# Reshaping a nanobody against a taro gag domain protein

The target was the retrotransposon gag domain-containing protein from Colocasia esculenta.

Target sequence: MQTHAHTQAALQAQLEAQQAQGPAQDHGGPSTMERFKRMTPHSFKGESDPLMAESWLRETKKIFRAIRCPDEDKVTLATYMLQERADVWWSSLLRTRFVDGVVGVAWDAFVRLFRARFVP

Starting nanobody, numbered sequentially along the chain: EVQLVESGGRLVRTGGSLRLSCAASGRTFGIYAMGWFRQAPGKEREVVAAILTNSGSTWHADFVKGRFTISRDNAKNTVYLQMNSLKPEDTAVYYCAADSLGTSRSYSRYWGQGTQVTVSS

The predicted pose of the binder on its target:
């Protein structure tokens, strides 16, 4: 029964990659990260076309609705999919906030910041 | 909830070296940055160094550049502060901090209990 064994191996590899960020994603059932990854979310690399940025944001929001994503997990999950220039942008913003002591970024604030950068 | 436990603070001589550790446990999903602060008697707490959990990008305050290095164990939620060329001015309680992403209603910075570093002449 190939599909179950292959699915387990793929999920295990993804969980191991995520554990480099933290130990506690295991609640006895599939974690929010596992449920998110099963929806095949797309990465965003910071492409200059604002239609690509808005499409990525809409698709990500649809996934959050489908898995009933807790609000406190949304920014972490969405930003996990940022790559290249988008990742550089986000990393710079987070470092500045940490150094300046600015409180965390909720989903609504992330959406505003993202659109200001990628969707003029 | 997240708990942070520092270790490694002790008495060292001027010019000496010391490595501090901070282990994070609990719900660490969403922690985007960890770092070190210090507070000397009568002074305000100040940021020393920071590291982003995803990219590994680091930042160091000017007063420690070239002497202190922050690093992270990618397999664990542990950060380190390697402290070289220590000066009496480095005497302080050193605190580990972690910031998490969260809702707009929550402040999500966590602090350790602190570890004392004393640099003698």
């Amino acid at each position: 029964m190939q599909t179950h064994a292959h699915t387990q191996a793929a999920l295990q590899a993804q969980l191991e990659a995520q554990q480099a960020q933290g130990p506690a994603q295991d609640h006895g059932g599939p974690s929010t990260m596992e449920r998110f990854k099963r929806m095949t979310p797309h990465s965003f690399k910071g492409e200059s076309d604002p239609l690509m940025a808005e499409s990525w944001l809409r698709e990500t929001k649809k996934i959050f609705r489908a898995i009933r994503c807790p609000d406190e997990d949304k920014v972490t999950l969405a930003t996990y999919m940022l790559q290249e220039r988008a990742d550089v942008w986000w990393s710079s913003l987070l470092r500045t906030r940490f150094v300046d002591g600015v409180v965390g970024v909720a989903w609504d604030a992330f959406v505003r910041l993202f659109r200001a950068r990628f969707v003029p | 909830e997240v708990q942070l436990v520092e270790s490694g603070g002790r008495l060292v001589r001027t010019g000496g070296s010391l490595r501090l550790s901070c282990a994070a446990s609990g719900r660490t999903f969403g922690i985007y940055a960890m770092g070190w602060f210090r507070q000397a008697p009568g002074k305000e707490r100040e940021v020393v160094a920071a590291i982003l959990t995803n990219s590994g990008s680091t930042w160091h305050a000017d007063f420690v550049k070239g002497r202190f290095t922050i690093s992270r164990d990618n397999a664990k939620n542990t950060v380190y502060l390697q402290m070289n060329s220590l000066k009496p001015e480095d005497t302080a309680v050193y605190y580990c901090a972690a910031d998490s992403l969260g809702t707009s209603r929550s402040y999500s910075r966590y602090w350790g209990q602190g570890t004392q570093v004393t640099v003698s002449s």

All structures and outcomes described here were computed, and none was measured.

## CDR1 and CDR3 around target L94 and F98

The first step was A33->I in the binder's CDR1, where the alanine lay against target F98. Following this substitution, the target was predicted to be bound about as well as by the starting design, which was retained. The pose shifted, but the isoleucine still met only F98, and its extra carbons brought no evident benefit in this setting.

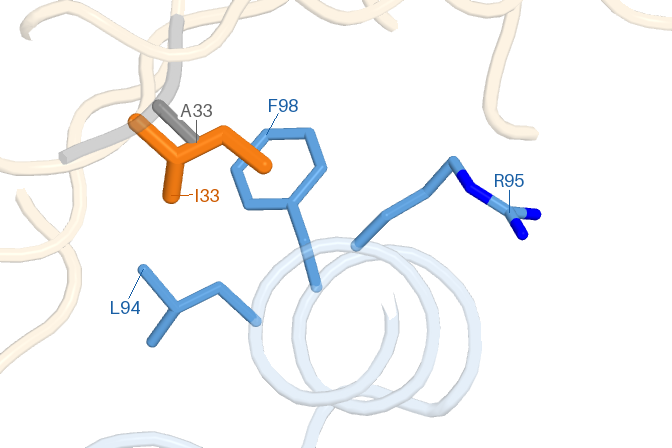
A33->I beside target L94, R95 and F98, with the old side chain in gray, the new one in orange and target residues in blue. These views use one predicted model apiece and draw its polar contacts as dashes; some don't hold up in repeat predictions, and the text doesn't count them.

Next came D99->N/S104->N/R109->N in CDR3. Binder D99 and R109 both rested on target F98, R109 also hydrogen-bonded to its backbone, and binder S104 grazed target A106. What this variant did to predicted binding was reduce it sharply. No reliable pose emerged. Losing the long arginine beside F98 was a plausible cause, though the three substitutions could not be separated.

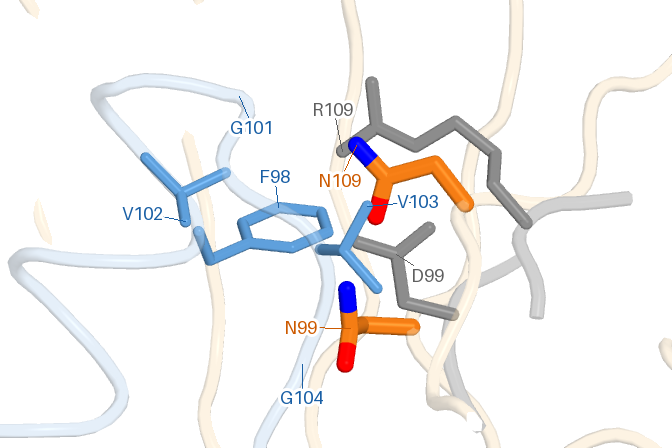
R109->N and D99->N, with target F98 and G101 through G104.

The third step, Y32->W, enlarged a CDR1 aromatic that lay on target L94. The binder carrying it was predicted to underperform the starting design. The complex could not be placed with confidence, so I could only suspect that the indole was too bulky for the space beside L94.

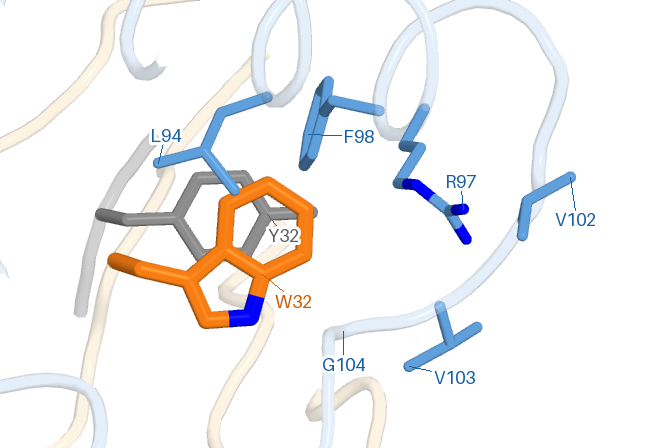
Y32->W near target L94, R97, F98 and V102 through G104.

A33->S added a hydroxyl to the binder alanine facing target F98. Compared with the starting design, it produced far looser computed binding. There was no dependable pose to inspect, but since isoleucine had been tolerated, polarity seemed a likelier problem than size. A hydroxyl is costly to bury without a hydrogen-bond partner.

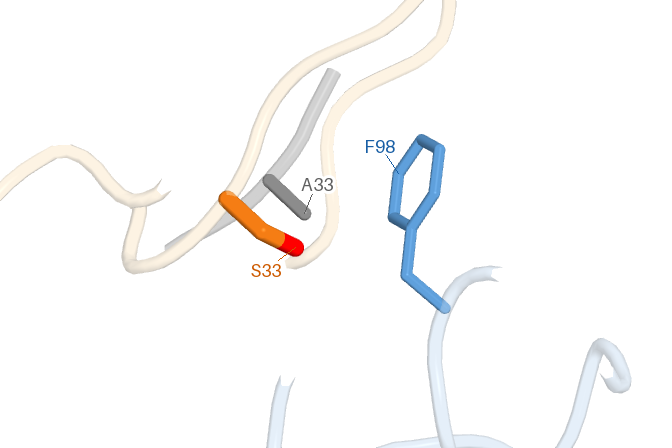
A33->S beside target F98.

The fifth step, Y32->Q/N54->W/T103->G, changed all three CDRs. Binder Y32 had leaned on target L94, binder T103 had met target D71, and binder N54 had no consistent partner. Following these substitutions, the target was predicted to be bound better, and this became the best design so far.

In a shifted pose, Q32 kept the L94 contact, reached target G104 and hydrogen-bonded to the backbone of target V105. W54 settled on target T76, while G103 only skimmed target E72. Binder Y107 also gained contacts with target G104, V105 and A106. The broader footprint probably helped, although this step alone could not apportion the credit.

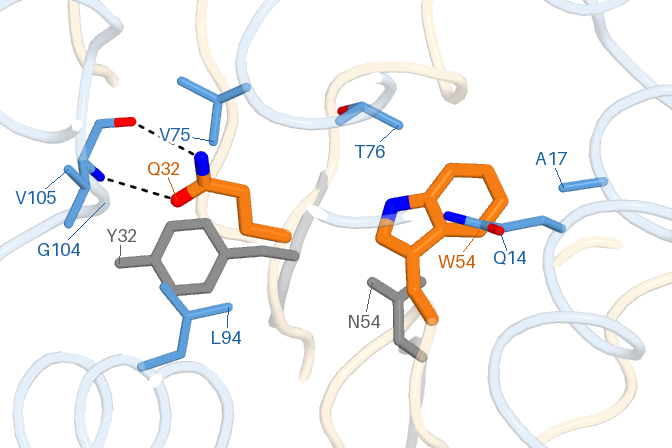
Y32->Q and N54->W, with target residues including T76, L94, G104 and V105.

## The base of CDR3

S100->G removed a binder side chain that had no persistent contact with the target. What it did to predicted binding, relative to the best design so far, was essentially nothing, and serine stayed. Glycine found no partner either, suggesting that the interface depended little on this side chain.

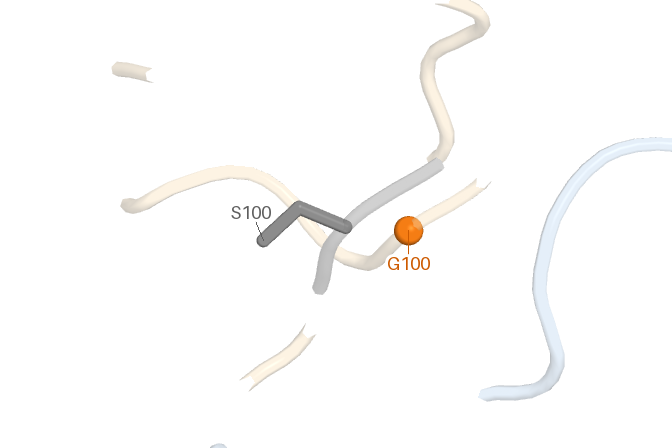
S100->G, with no target residue near enough to draw.

A97->M lengthened a residue at the start of the binder's CDR3 that just brushed target F98. In the prediction, this variant fell far short of the best design so far and gave no trustworthy pose. Methionine may have taken up room needed by the F98 ring, or disturbed the base of the loop.

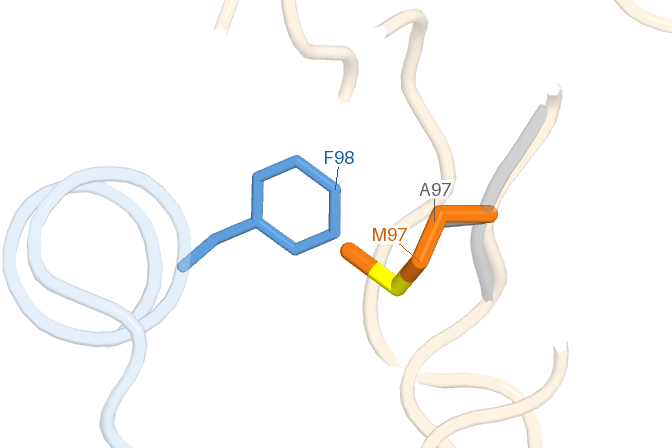
A97->M laid onto the earlier design's pose, beside target F98.

## The CDR1 face and neighbouring loops

F29->I replaced a binder ring that spanned target P23, M33, D73, T76 and L77. Compared with the best design so far, it produced looser modelled binding. Isoleucine touched only target Q18 and none of the former partners. Being hydrophobic was apparently not enough here, and the patch seemed to need the reach and flat face of phenylalanine.

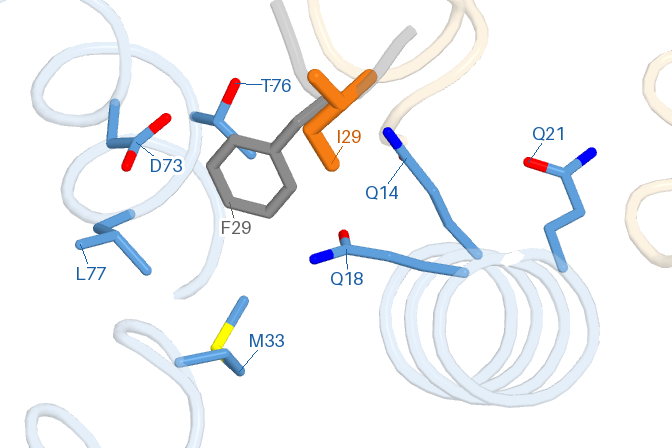
F29->I, with target residues including Q18, M33, D73, T76 and L77.

The ninth step tried A33->I again, now in the binder carrying Q32, W54 and G103, where the alanine still sat on target F98. Following the substitution, the target was predicted to be bound better, making this the best design so far.

I33 stayed on F98 while the pose moved. Binder A97 closed onto that ring, and binder Q32 exchanged its backbone bond with target V105 for hydrogen bonds to target T79 and W90. Binder Y107 let go of target V105 and A106. Since the same substitution had been neutral earlier, its value evidently depended on the intervening changes, perhaps because glutamine could exploit the new seating where tyrosine could not.

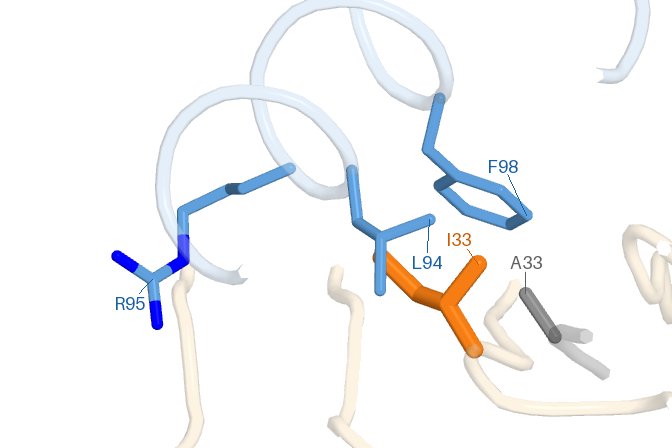
A33->I with target L94, R95 and F98.

S106->G trimmed another CDR3 serine that lacked a steady partner on the target. Its effect on computed binding was negligible, and it was not carried forward. The glycine made no lasting contact either, consistent with a position outside the working interface.

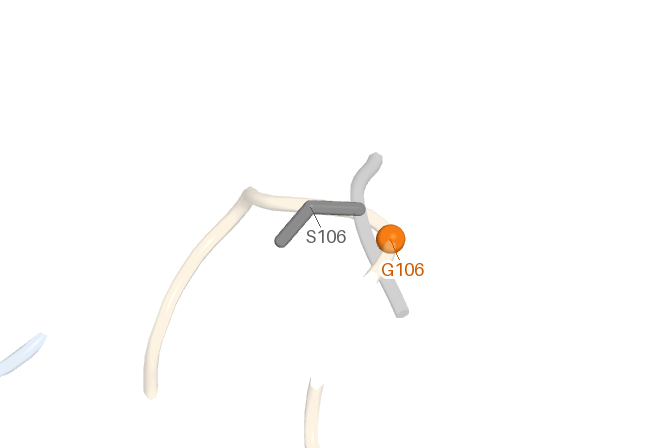
S106->G, with no target residue within drawing distance.

Q32->Y restored the binder's original tyrosine in place of a glutamine that touched target L94 and hydrogen-bonded to target T79 and W90. The reverted binder was predicted to underperform the best design so far by a wide margin. Tyrosine kept only the L94 contact, and the pose shifted. Binder L101 left target W90, and binder G102 lost its backbone bond with target V105. This isolated Q32 as important in this background, probably because its slim amide could satisfy polar groups that a rigid ring could not.

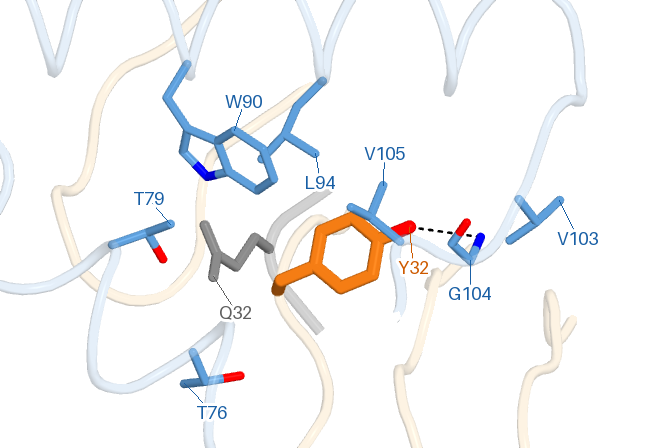
Q32->Y, with target residues including T79, W90, L94 and V105.

The twelfth step was F29->Q/W59->D/D99->V. Binder F29 had covered target G29, M33, D73, T76 and L77, binder W59 had lain across target R95 and V99, and binder D99 had flanked target F98. Together, the substitutions produced far looser predicted binding than the best design so far.

Q29 only grazed target D73 and T76, D59 kept R95 alone, and the new valine still met F98. As the pose moved, binder Q32 traded target T79 and W90 for the V105 backbone, binder L101 traded target W90 for E72, and binder W54 picked up target M33. Removing two aromatic faces was the likeliest explanation, but no single substitution could be blamed.

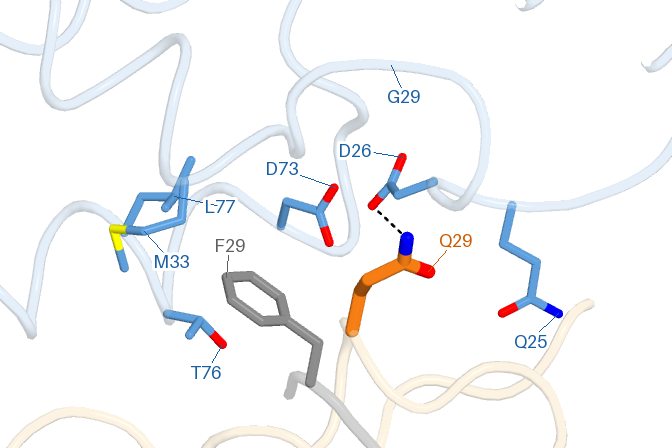
F29->Q, with target residues including G29, M33, D73, T76 and L77.

G35->Y put a ring at the end of the binder's CDR1, where glycine made only glancing contact with target F98. Following it, the target was predicted to be bound far more weakly than by the best design so far. No convincing pose was found. As with binder A97, the small residue may have mattered for the space it left around F98.

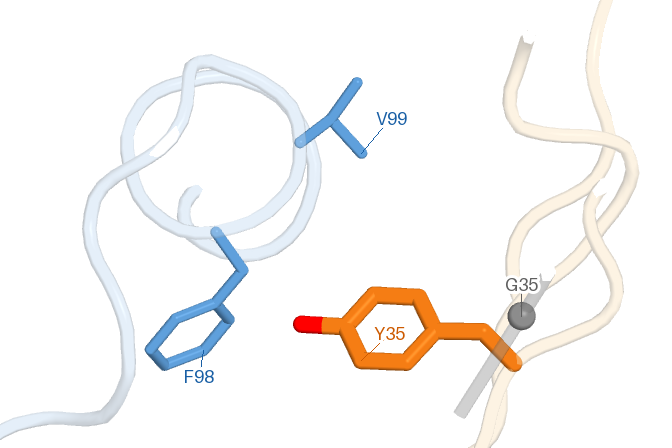
G35->Y beside target F98 and V99.

## Along the target helix from E72 to Y80

R27->L removed a CDR1 arginine that lay against target E72 and formed a salt bridge with target D73. What this did to modelled binding was weaken it relative to the best design so far. Leucine found no stable contact. Binder Q32 lost its bonds to target T79 and W90, and binder L101 lost W90, although binder Y107 regained target A106. The charge pairing seemed to help hold the wider interface in register.

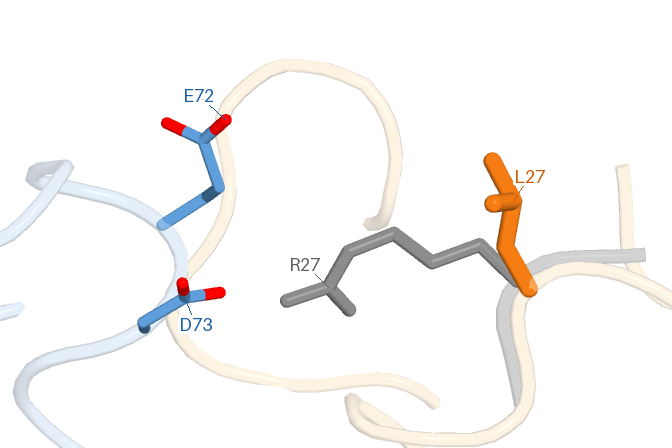
R27->L beside target E72 and D73.

G102->S altered a CDR3 glycine whose backbone hydrogen-bonded to that of target V105. The binder carrying it roughly matched the best design so far in predicted binding, so glycine was kept. Serine hydrogen-bonded to target T76 instead, apparently an even exchange.

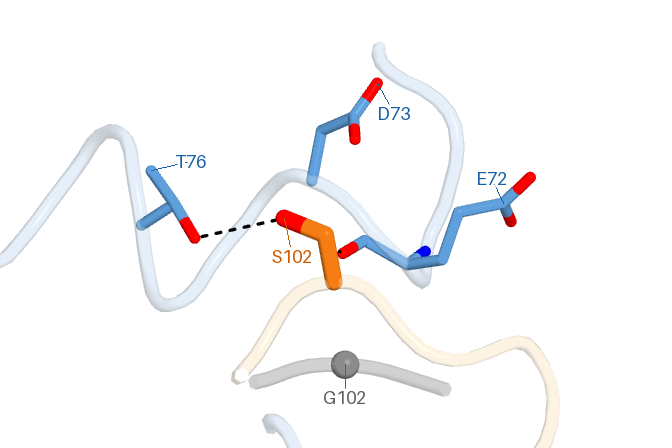
G102->S near target E72, D73 and T76, with the old binder laid onto the new pose.

W54->D replaced the CDR2 tryptophan, which by then rested on target Y80. Against the best design so far, it produced much looser computed binding. Aspartate hardly reached target T79 and Y80, and the pose shifted. Binder Q32 again lost target T79 and W90, binder L101 slid from W90 to target E72, and binder Y107 touched target A106. A short, charged side chain presumably could not replace the broad surface that the indole offered this helix.

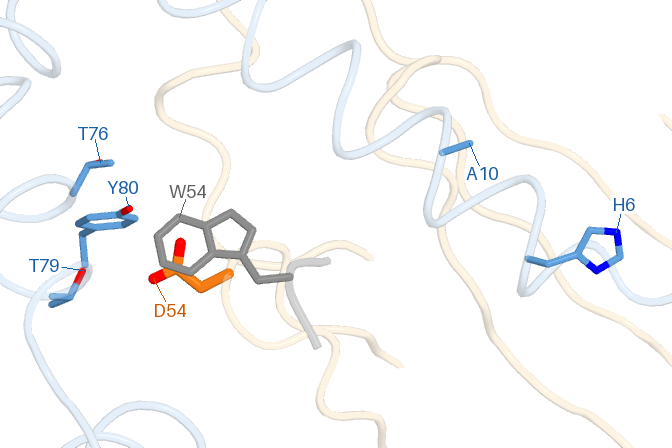
W54->D with target H6, A10, T76, T79 and Y80.

## Along the target helix from W90 to R95

S57->T added a methyl group to a CDR2 serine that hydrogen-bonded to target R95. Following it, the target was expected to be bound about as well as by the best design so far, and serine remained. Threonine made no consistent contact, so the lost bond was probably worth little, as is common where water competes for the same groups.

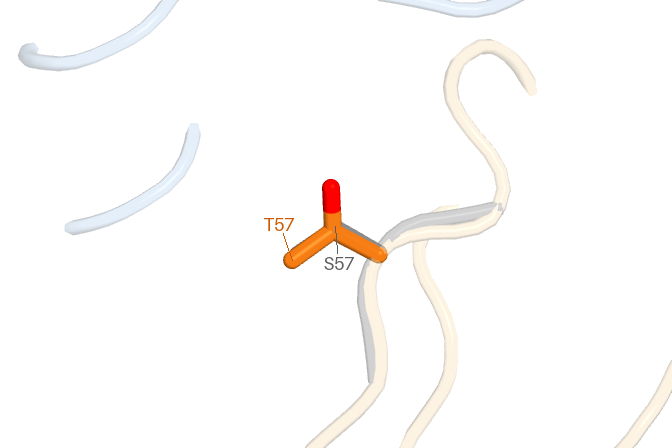
S57->T, with the old binder laid onto the new pose and no target residue close enough to draw.

L101->Y changed the CDR3 leucine that sat among target V75, W90 and L94. What this variant did to predicted binding was improve it over the best design so far, and it was kept. Y101 held on to W90 and L94 and made a backbone hydrogen bond to target T76, while the V75 contact and the bond between binder G102 and target V105 disappeared. The ring may have fitted against W90 and L94 more fully, seating the loop where its backbone could reach T76.

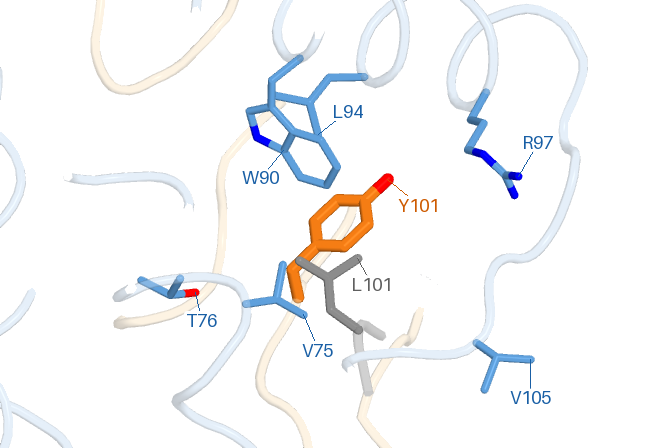
L101->Y with target V75, T76, W90, L94, R97 and V105.

## The interface as a whole

That last variant was the best overall. It carried Y32->Q/A33->I/N54->W/L101->Y/T103->G, had a confidently modelled interface, and was predicted to bind far better than the starting nanobody.

Final sequence: EVQLVESGGRLVRTGGSLRLSCAASGRTFGIQIMGWFRQAPGKEREVVAAILTWSGSTWHADFVKGRFTISRDNAKNTVYLQMNSLKPEDTAVYYCAADSYGGSRSYSRYWGQGTQVTVSS

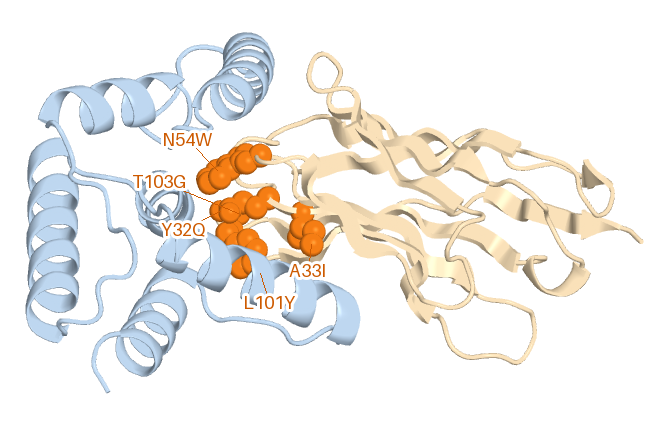
The final complex, with the target in pale blue, the binder in pale orange and side chains that differ from the start as orange spheres.

The predictions favored a binder that enclosed target F98. Binder I33, F37, V47, A50, A97, D99 and R109 surrounded that ring, with R109 also hydrogen-bonding to the backbone of target R97 and F98. This pocket preferred a nonpolar residue at binder position 33, ideally isoleucine once the other loop changes were present, and small residues at 35 and 97.

Around the pocket, the favored binder had a slim amide at 32 for target T79 and W90, and a positive charge at 27 for target E72 and D73. Aromatics did much of the rest: binder F29 on the patch around target M33 and T76, binder W54 on target T76, T79 and Y80, and binder Y101 on target W90 and L94. Binder W59 covered target R95 and V99 but was never changed alone. Small substitutions at binder positions 57, 100, 102 and 106 made little difference.

The predictions argued against bulk at binder positions 35 and 97, a hydroxyl at 33, a ring at 32, removing the charge at 27, and giving up the aromatic face at 29 or 54.